Target, the type II toxin-antitoxin system HicB family antitoxin from Pleurocapsales (possibly one domain of it): MDSLKYKIVIQWSNEDNCFLVSLPDFADEQQWVTHGETYQEALENAIEVMDILVEIYQEKGKALPVANTLYNSVA

Starting antibody Fv, with heavy (HC) and light (LC) chains each numbered sequentially: VH: QVQLVQSGAEVKKPGASVKVSCRASGYTYKAYYIHWVRQAPGQGLEWMGWSDSNSGTTNYTQKFQGRVTLTTDTSINTAYMELSRLRPDDTAVYYCARGLKIFADSGRLYPWGQGTLVTVSS VL: QSVLTQPPSASGSPGQSVTISCTGTSNDIGRDDYFSWYQHHPGKAPKLMIYEVSVRPSGVPDRFSGSKSGNTASLTVSGLQAEDEADYYCNSGNRKYEYVFGGGTKLTVL

In silico complex, binder last:
């Protein structure tokens, strides 16, 4: 239930006639990992896939990717 | 144990409708699709469509568009396939199968239900 | 018609190897890595034997193997046993999870 901070890219594909989802922080995964018929559906699928990947990595003892976040705060 | 259990065999007359249930257990139901596949006597496997166990969104093959309705009741982890305006050539065993939402595992339908024979005869 | 072409039948004697092919007939059928194989005994549910071209799920004997060259996937069954007699279907899909099955191959163990 903790919020994950990985990038999600949702991009329309004319070839597939749907939105494709990329999880760029997961460098070992394929460029496109899931889809959606709408932005909302693509986002929901992205979150579900991300949760599954985190579980798989933990089961295999594989390090989770480091999230590429914008701007670290400096006091 | 991951399992899909389908409702029992049905005998229908042409023009009627049938609704087959597929109850899931042993996994996080909402995280997957349920696919429906049928096999008529002497024929191969034929993919009909899927439903998203979370959103209820569906995708049907064009052959069944307008006659098939796939639904889900997430409160009881159950998917349904309803086929309307039945014809004798709809006689088949209908299977449900769980599918992942990850492209790398595309085509990985596991587990399958035991199948439901639907016979359409006058 | 199916866009995945399989031979309608194949046969071998116990202990031999047999290979079943599955060829896509169009460049718009699936991605190269999305081939899977199902074993189907009459009266039972289909069983996933191979996914992602060559990956065996847990519980599938290592005498089943999969491979691909271009748009043709192959299922090889080595050390044939009587229980291997079944129908075998390849499967491919697209990015909307719209699947197509091959026409099936009836494997007879002589």
């Amino acid at each position: 239930m903790d919020s994950l901070k990985y990038k999600i890219v949702i991009q329309w594909s004319n070839e597939d006639n749907c939105f494709l989802v990329s999880l760029p922080d997961f460098a070992d995964e394929q460029q496109w990992v899931t889809h959606g018929e709408t932005y909302q559906e693509a986002l929901e699928n992205a979150i579900e896939v991300m949760d599954i990947l985190v579980e798989i990595y933990q089961e295999k003892g594989k390090a989770l990717p480091v999230a590429n976040t914008l701007y670290n705060s400096v006091a | 144990q991951v399992q899909l259990v389908q409702s029992g065999a049905e005998v229908k007359k042409p023009g009627a409708s049938v609704k087959v249930s597929c109850r899931a257990s042993g996994y996080t139901y909402k995280a997957y699709y349920i696919h429906w596949v049928r096999q008529a006597p002497g024929q191969g496997l034929e993919w009909m469509g899927w439903s998203d166990s979370n959103s209820g969104t569906t995708n049907y093959t064009q052959k069944f568009q307008g006659r098939v309705t796939l639904t889900t009741d997430t409160s009881i982890n159950t998917a349904y396939m309803e086929l309307s305006r039945l014809r004798p050539d709809d006689t088949a065993v209908y299977y449900c199968a769980r599918g992942l939402k990850i492209f790398a595992d595309s085509g990985r339908l596991y587990p399958w239900g035991q199948g439901t024979l639907v016979t359409v005869s006058s | 018609q199916s866009v995945l072409t399989q031979p309608p039948s194949a046969s071998g004697s116990p202990g031999q190897s047999v290979t079943i092919s599955c060829t896509g007939t169009s460049n718009d059928i699936g991605r190269d890595d999305y081939f899977s194989w199902y074993q189907h005994h009459p009266g039972k549910a289909p069983k996933l034997m191979i996914y992602e071209v060559s990956v065996r799920p847990s519980g599938v004997p290592d005498r089943f193997s999969g491979s691909k060259s271009g748009n043709t996937a192959s299922l090889t069954v080595s050390g044939l046993q009587a229980e291997d007699e079944a129908d075998y279907y390849c499967n491919s899909g697209n990015r909307k999870y719209e699947y197509v099955f091959g026409g099936g191959t009836k494997l007879t163990v002589l």

All structures and changes in binding described here were computed, not measured.

## Variant 1: HC Asp52Asn + Ile102Leu

HC Asp52, in CDR-H2, had no steady contact with the target, while HC Ile102, in CDR-H3, rested against the target's helical Val49 and Ile52. Think of this pair as a predicted downgrade to binding. No reliable pose emerged, and the starting design remained the template. Leucine branches differently from isoleucine and may have fitted the hydrophobic patch less well, but the two replacements could not be separated.

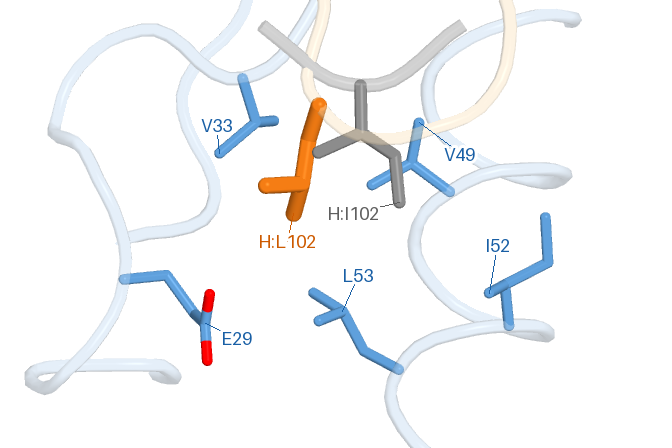
HC Ile102Leu near target Val49, Ile52 and Leu53, with the old side chain gray, the new one orange and target residues blue, as in all close-ups. In every panel, a dashed line is a polar contact in that particular model; the text goes by what most predictions agree on, which may be fewer bonds.

## Variant 2: HC Tyr33Glu

HC Tyr33, in CDR-H1, made no consistent contact with the target. Upon its replacement by glutamate, the complex was predicted to form less readily. The variant could not be placed with confidence and was dropped. Trading an aromatic ring for a negative charge plausibly suited this acidic target surface poorly.

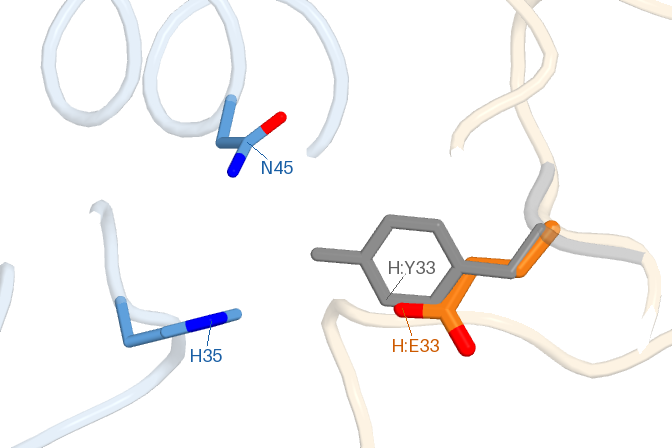
HC Tyr33Glu laid onto the template's pose, near target His35 and Asn45.

## Variant 3: HC Asp52Ser

HC Asp52, still without a steady partner, became a small, neutral serine. The predicted call was reduced binding. The pose was uncertain, so contacts offered no explanation, but simply removing this charge did not appear to be enough. The template stayed unchanged.

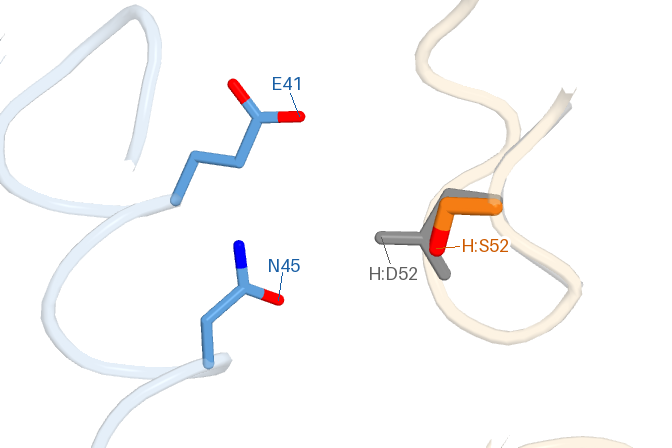
HC Asp52Ser laid onto the template's pose, near target Glu41 and Asn45.

## Variant 4: HC Phe103Ile + LC Tyr97Phe

HC Phe103, in CDR-H3, lay across target Leu20, Trp32, Val33, Thr34 and His35, with a backbone-to-backbone hydrogen bond to Val33. LC Tyr97, in CDR-L3, leaned on target His35. Basically, the pair pushed predicted binding sharply upward, and it became the template.

HC Ile103 kept the backbone bond and the packing on target Trp32, Val33 and Thr34, but gave up Leu20 and His35. LC Phe97 stayed on target His35, which gained a hydrogen bond from HC Tyr33. A smaller, beta-branched residue may have suited pairing with the target strand and left room around the histidine, though neither replacement was tested alone.

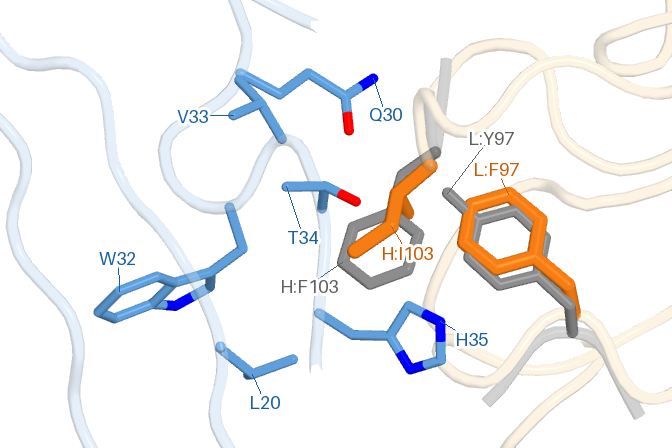
HC Phe103Ile + LC Tyr97Phe with target Leu20, Trp32, Val33, Thr34 and His35.

## Variant 5: HC Lys101Tyr

HC Lys101, in CDR-H3, formed a salt bridge with target Glu48 and a backbone hydrogen bond to target Thr34, linking helix and strand. With tyrosine there, the modelled hold on the target was much looser. No dependable pose was found, and the template was kept. Tyrosine could not supply the salt bridge, and its rigid ring may have crowded a space that suited a flexible cation.

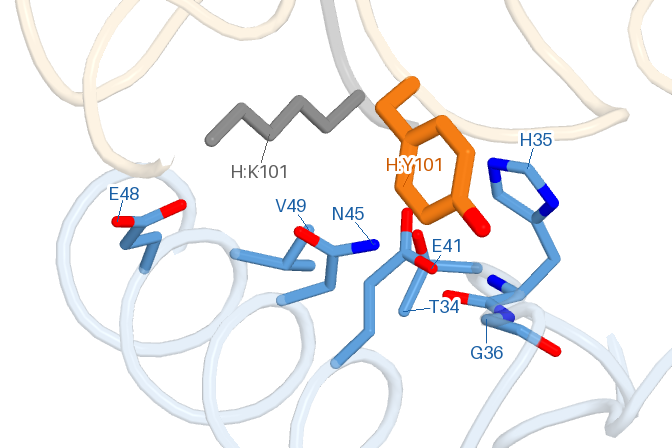
HC Lys101Tyr laid onto the template's pose, near target Thr34, Asn45 and Glu48.

## Variant 6: HC Ile102Val + LC Arg95Asn

In the template, HC Ile102 sat against target Val49 and Leu53. LC Arg95, in CDR-L3, lay along target Asp16 and Leu20 and paired its charge with Asp16. This combination was likely a major setback for predicted binding. It gave no trustworthy pose and was discarded. Both side chains became shorter, so reduced hydrophobic reach, the missing salt bridge or both could have been responsible.

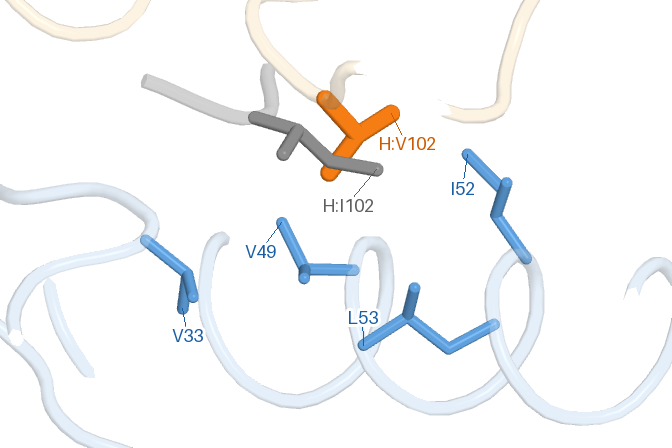
HC Ile102Val with target Val33, Val49, Ile52 and Leu53.

## Variant 7: HC Ala31Val + HC Ser55Phe + LC Phe97Tyr

HC Ala31, in CDR-H1, touched target Ile52, HC Ser55 in CDR-H2 grazed target Glu44, and LC Phe97 rested on target His35. Think of these replacements as a steep downgrade to predicted binding. The model found no convincing pose, and none was retained. A bulky hydrophobic ring beside the helix's glutamates was one plausible cause, but the valine and the restored tyrosine hydroxyl could not be ruled out.

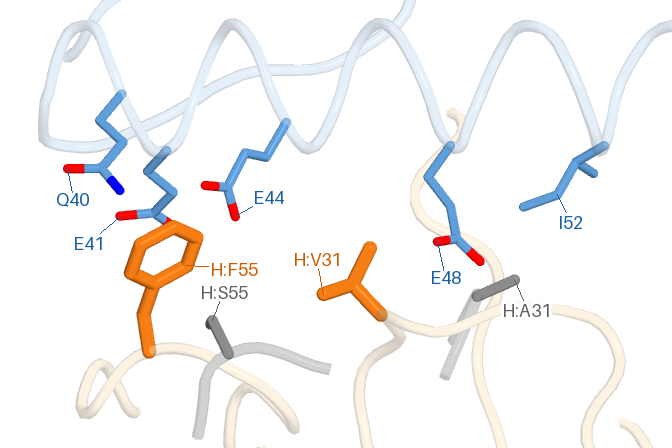
HC Ala31Val + Ser55Phe with target Glu41, Glu44, Glu48 and Ile52.

## Variant 8: LC Lys96Gly

LC Lys96, in CDR-L3, lay against target Cys18 and His35 and made a salt bridge with target Glu37. Upon the change to glycine, the modelled complex formed far less readily. Its pose was unreliable, and lysine stayed in the template. Glycine removed packing and charge together and may also have loosened the loop.

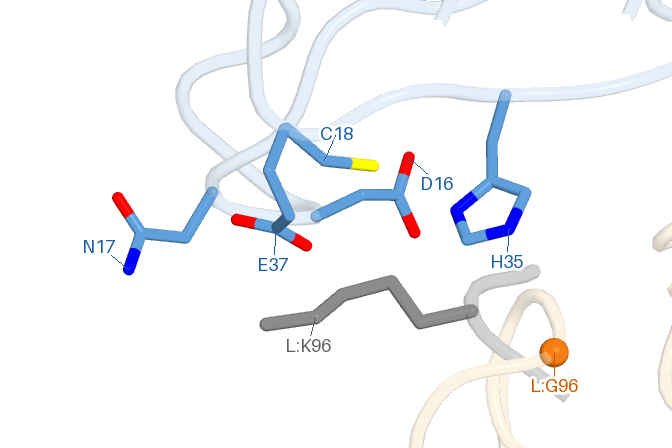
LC Lys96Gly laid onto the template's pose, near target Cys18, His35 and Glu37.

## Variant 9: HC Ala31Lys + LC Lys96Arg

These replacements altered HC Ala31, beside target Ile52, and LC Lys96, which touched target Cys18, His35 and Glu37. The prediction called for enhanced binding, and both entered the template.

HC Lys31 preserved the Ile52 contact and added a salt bridge to target Glu55. LC Arg96 still covered target Cys18 and His35, but exchanged the Glu37 salt bridge for a hydrogen bond to the backbone of target Asp16. LC Asp28 also came close to that like-charged aspartate. Long cationic side chains probably suited both sites because they could pack with their stems while their tips reached polar partners, although each one's share was unresolved.

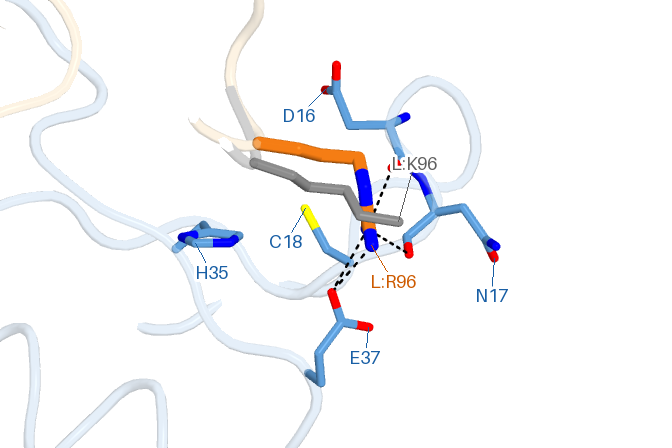
LC Lys96Arg with target Asp16, Asn17, Cys18, His35 and Glu37.

## Variant 10: LC Asp32Tyr

LC Asp32, in CDR-L1, had no stable target contact. Basically, tyrosine here moved predicted binding upward, and it was carried forward.

LC Tyr32 made no steady contact either. The unfavorable approach of LC Asp28 to target Asp16 disappeared, as did the hydrogen bond from LC Arg96 to that residue's backbone. The benefit seemed indirect, perhaps from a resettled loop or less negative charge facing an acidic target.

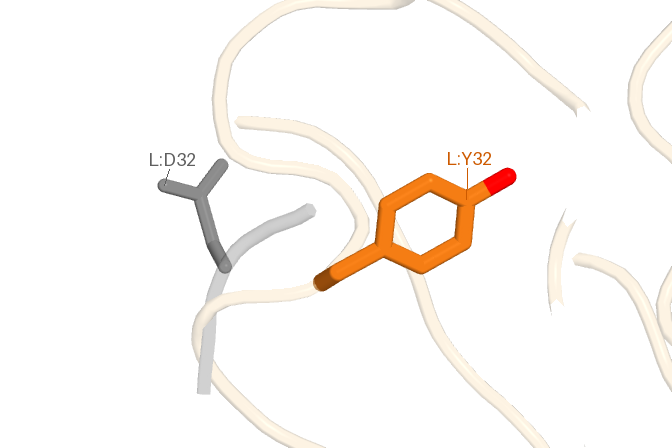
LC Asp32Tyr, with the old binder laid onto the new pose and no target residue near enough to draw.

## Variant 11: HC Asp52Tyr + LC Phe97Leu

HC Asp52 now sat close to the like-charged target Glu48, and LC Phe97 remained on target His35. With tyrosine and leucine in their places, the predicted hold was far looser, so the template stood.

HC Tyr52 packed against target Glu41 and Asn45 and hydrogen-bonded to Asn45, while LC Leu97 still touched target His35. HC Lys101 gained packing on target Asn45 and Val49, but HC Lys31 lost its bridge to target Glu55. These contacts did not readily explain so large a drop. Extra bulk against the helix or the loss of an aromatic partner for the histidine may have contributed.

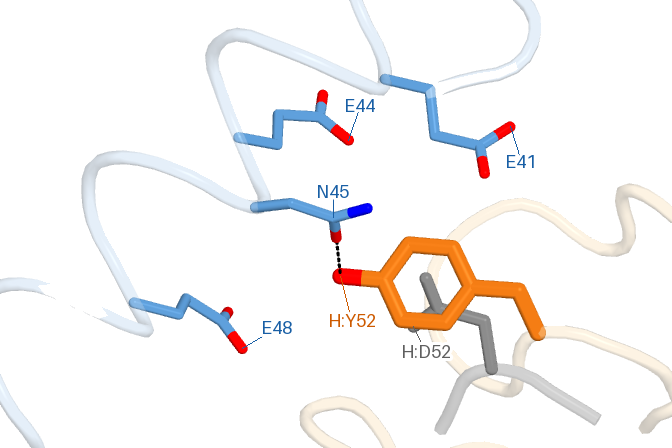
HC Asp52Tyr with target Glu41, Glu44, Asn45 and Glu48.

## Variant 12: HC Tyr32Val + Asp52Lys

HC Tyr32, in CDR-H1, had no steady partner, and HC Asp52 was still near target Glu48. By prediction, this pair was likely a severe setback, and it was not adopted.

HC Val32 made no lasting contact. HC Lys52 formed a salt bridge with target Glu44 and a hydrogen bond to target Asn45, yet HC Lys31 lost target Glu55 and HC Ile102 lost target Leu53. The long lysine may have gained its local partners at the expense of the fit farther along the helix, or the missing tyrosine may have supported CDR-H1.

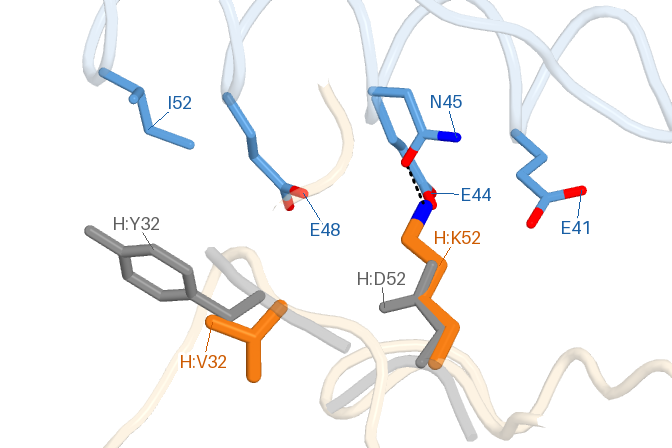
HC Tyr32Val + Asp52Lys with target Glu44, Asn45, Glu48 and Ile52.

## Variant 13: HC Ile102Lys

HC Ile102 covered the hydrophobic patch at target Val49 and Leu53. Think of lysine there as a large downgrade to computed binding. The template kept isoleucine.

The pose shifted as HC Lys102 turned to target Asn45 and Glu48, with a hydrogen bond to the first, a salt bridge to the second and a backbone bond to target Thr34. HC Ile103 took over the hydrophobic patch, and HC Ala104 paired with the backbone of target Val33. HC Lys31 left target Ile52, and HC Asn54 lost its hydrogen bond to target Glu48. CDR-H3 appeared to have slipped by one residue, probably to avoid burying a charge.

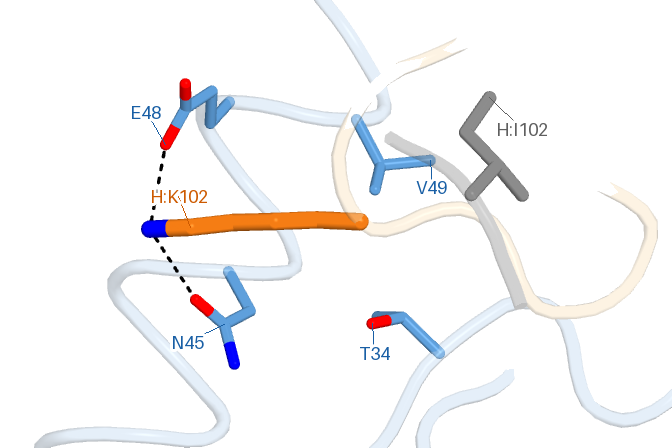
HC Ile102Lys, with the old binder laid onto the new pose, near target Thr34, Asn45, Glu48 and Val49.

## Variant 14: HC Asp52Asn + HC Ser106Gln + LC Ile29Val

HC Asp52 lay near target Glu48, while HC Ser106 in CDR-H3 and LC Ile29 in CDR-L1 had no consistent contacts. Upon these replacements, the complex was expected to form more readily, and the variant became the template.

HC Asn52 hydrogen-bonded to target Glu41 and Asn45, LC Val29 met target Glu15, and HC Gln106 found no steady partner. HC Tyr33 added packing on target His35 and a bond to Asn45, and HC Thr57 bonded to target Glu41. Asparagine plausibly relieved repulsion while keeping aspartate's size and offering a hydrogen-bond donor. It was never tested alone, however, and had also appeared in the less favorable variant 1, with a different template and partner replacement.

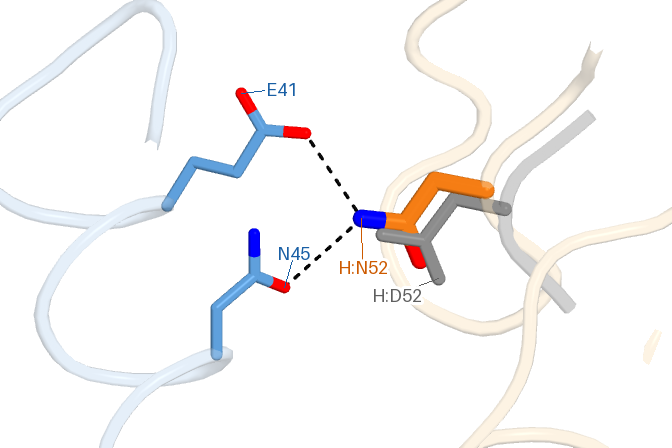
HC Asp52Asn with target Glu41 and Asn45.

## Variant 15: HC Lys30Thr + HC Tyr110Asp + LC Pro57Ala

HC Lys30, in CDR-H1, only brushed target Glu48. HC Tyr110 in CDR-H3 and LC Pro57 in CDR-L2 had no steady target contact. The predicted call was greatly reduced binding, and the template was retained.

None of the new residues engaged the target steadily. HC Lys31 lost its packing on target Asp51 and Ile52, along with the salt bridge it had by then formed to Asp51. The damage seemed indirect, possibly through altered loop support or a more negative binder.

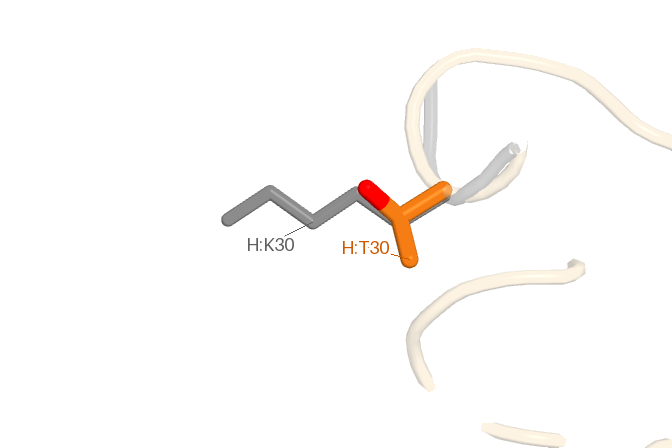
HC Lys30Thr, with the old binder laid onto the new pose and no target residue within drawing range.

## Variant 16: HC Tyr29Phe + Lys30Thr

HC Tyr29, in CDR-H1, had no regular target contact, and HC Lys30 lay at the fringe of target Glu48. Basically, the pair pushed predicted binding nowhere, leaving the template as it was.

HC Phe29 likewise had no partner, and HC Thr30 skimmed target Glu48 much as lysine had. This tolerance suggested that the drop in variant 15 owed more to HC Tyr110Asp or LC Pro57Ala than to the threonine.

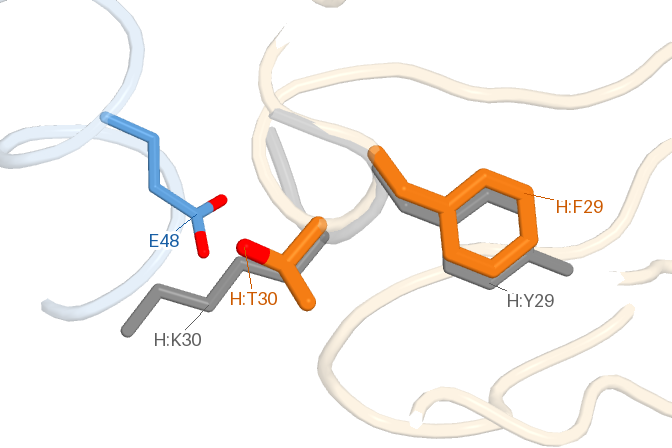
HC Tyr29Phe + Lys30Thr with target Glu48.

## Variant 17: HC Trp50Arg + LC Val29Ile + LC Arg95Lys

HC Trp50, in CDR-H2, packed against target His35, and LC Val29 against target Glu15. LC Arg95 lay on target Asp16 and Leu20, salt-bridged to Asp16. The change left the modelled hold looser and was set aside.

HC Arg50 scarcely reached target His35, LC Ile29 had no steady contact, and LC Lys95 only skirted target Glu15 and Asp16. HC Tyr33 lost its contacts with target His35 and Asn45. HC Ile103 and Gln106 picked up the histidine, and LC Arg31 met target Glu15, apparently without compensating. Disrupting the aromatic group around target His35 and losing the Asp16 salt bridge were both plausible causes.

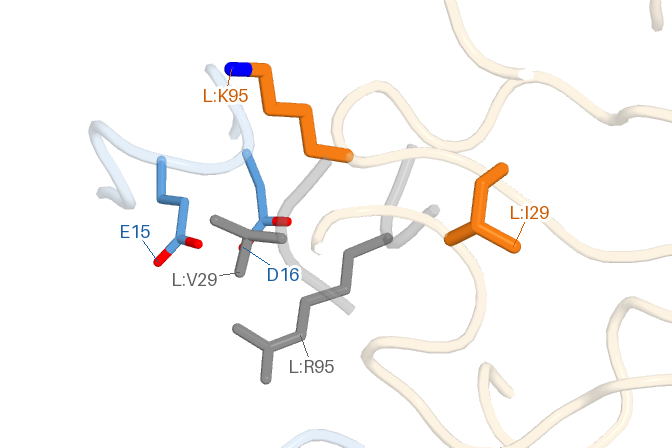
LC Val29Ile + Arg95Lys, with the old binder laid onto the new pose, near target Glu15 and Asp16.

## Variant 18: HC Tyr32Gln + HC Tyr33His + LC Arg96Tyr

In this template, HC Tyr32 rested on target Ile52, and HC Tyr33 packed on target His35 and hydrogen-bonded to it and Asn45. LC Arg96 touched target Cys18, bonded to the Asn17 backbone and formed a salt bridge with Glu37. The set was likely a heavy setback for predicted binding. It yielded no credible pose and was dropped. Contacts with helix, strand and loop were all put at risk together, so no single replacement could be blamed.

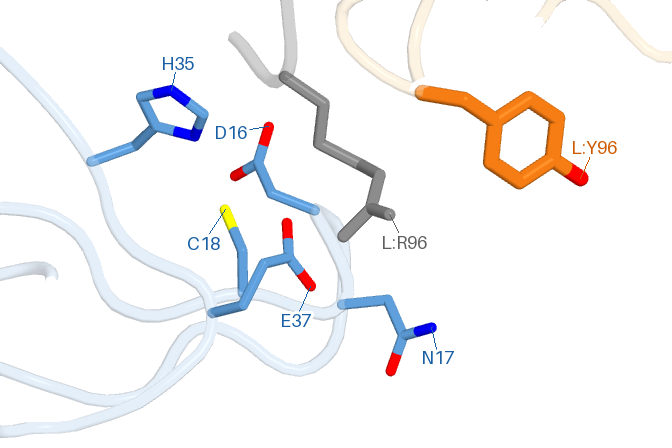
LC Arg96Tyr laid onto the template's pose, near target Asn17, Cys18, His35 and Glu37.

## What the predictions favored

Variant 14 was the best design overall, with a confidently modelled interface and far better predicted binding than the start. It carried HC Ala31Lys + Asp52Asn + Phe103Ile + Ser106Gln and LC Ile29Val + Asp32Tyr + Lys96Arg + Tyr97Phe.

Final sequence: VH: QVQLVQSGAEVKKPGASVKVSCRASGYTYKKYYIHWVRQAPGQGLEWMGWSNSNSGTTNYTQKFQGRVTLTTDTSINTAYMELSRLRPDDTAVYYCARGLKIIADQGRLYPWGQGTLVTVSS VL: QSVLTQPPSASGSPGQSVTISCTGTSNDVGRYDYFSWYQHHPGKAPKLMIYEVSVRPSGVPDRFSGSKSGNTASLTVSGLQAEDEADYYCNSGNRRFEYVFGGGTKLTVL

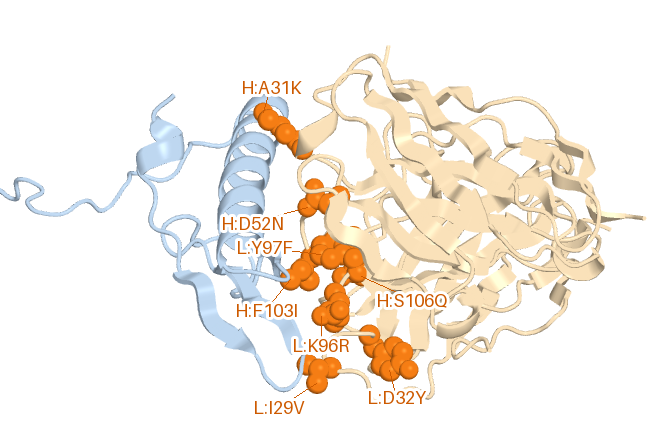
The whole final complex, with the target pale blue, the binder pale orange and side chains that differ from the start as orange spheres.

At the center, the predictions favored isoleucine at HC 102, on target Val49 and Leu53, and at HC 103, whose backbone paired with target Val33. Lysine at HC 101 tied these to target Glu48. Aromatic rings at HC Tyr33, HC Trp50 and LC Phe97 surrounded target His35, and HC Tyr32 covered target Ile52.

Around that core, the models preferred long positive side chains: HC Lys31 toward target Asp51 or Glu55, LC Arg95 toward target Asp16, and LC Arg96 toward target Glu37. Facing target Glu41, Asn45 and Glu48, they favored compact, neutral hydrogen-bonding residues, namely HC Asn52, Asn54, Ser55 and Thr57. Tyrosine was preferred over aspartate at LC 32 even without direct contact. Several of these preferences rested on grouped replacements or on modelled contacts alone.

The predictions argued against a charge at HC 102, an acid at HC 33, and removing the cations at HC 101 or LC 96. Variants with large residues at HC 52 or 55 also fared poorly. A new salt bridge was not enough when it came at the cost of the hydrophobic contacts already in place.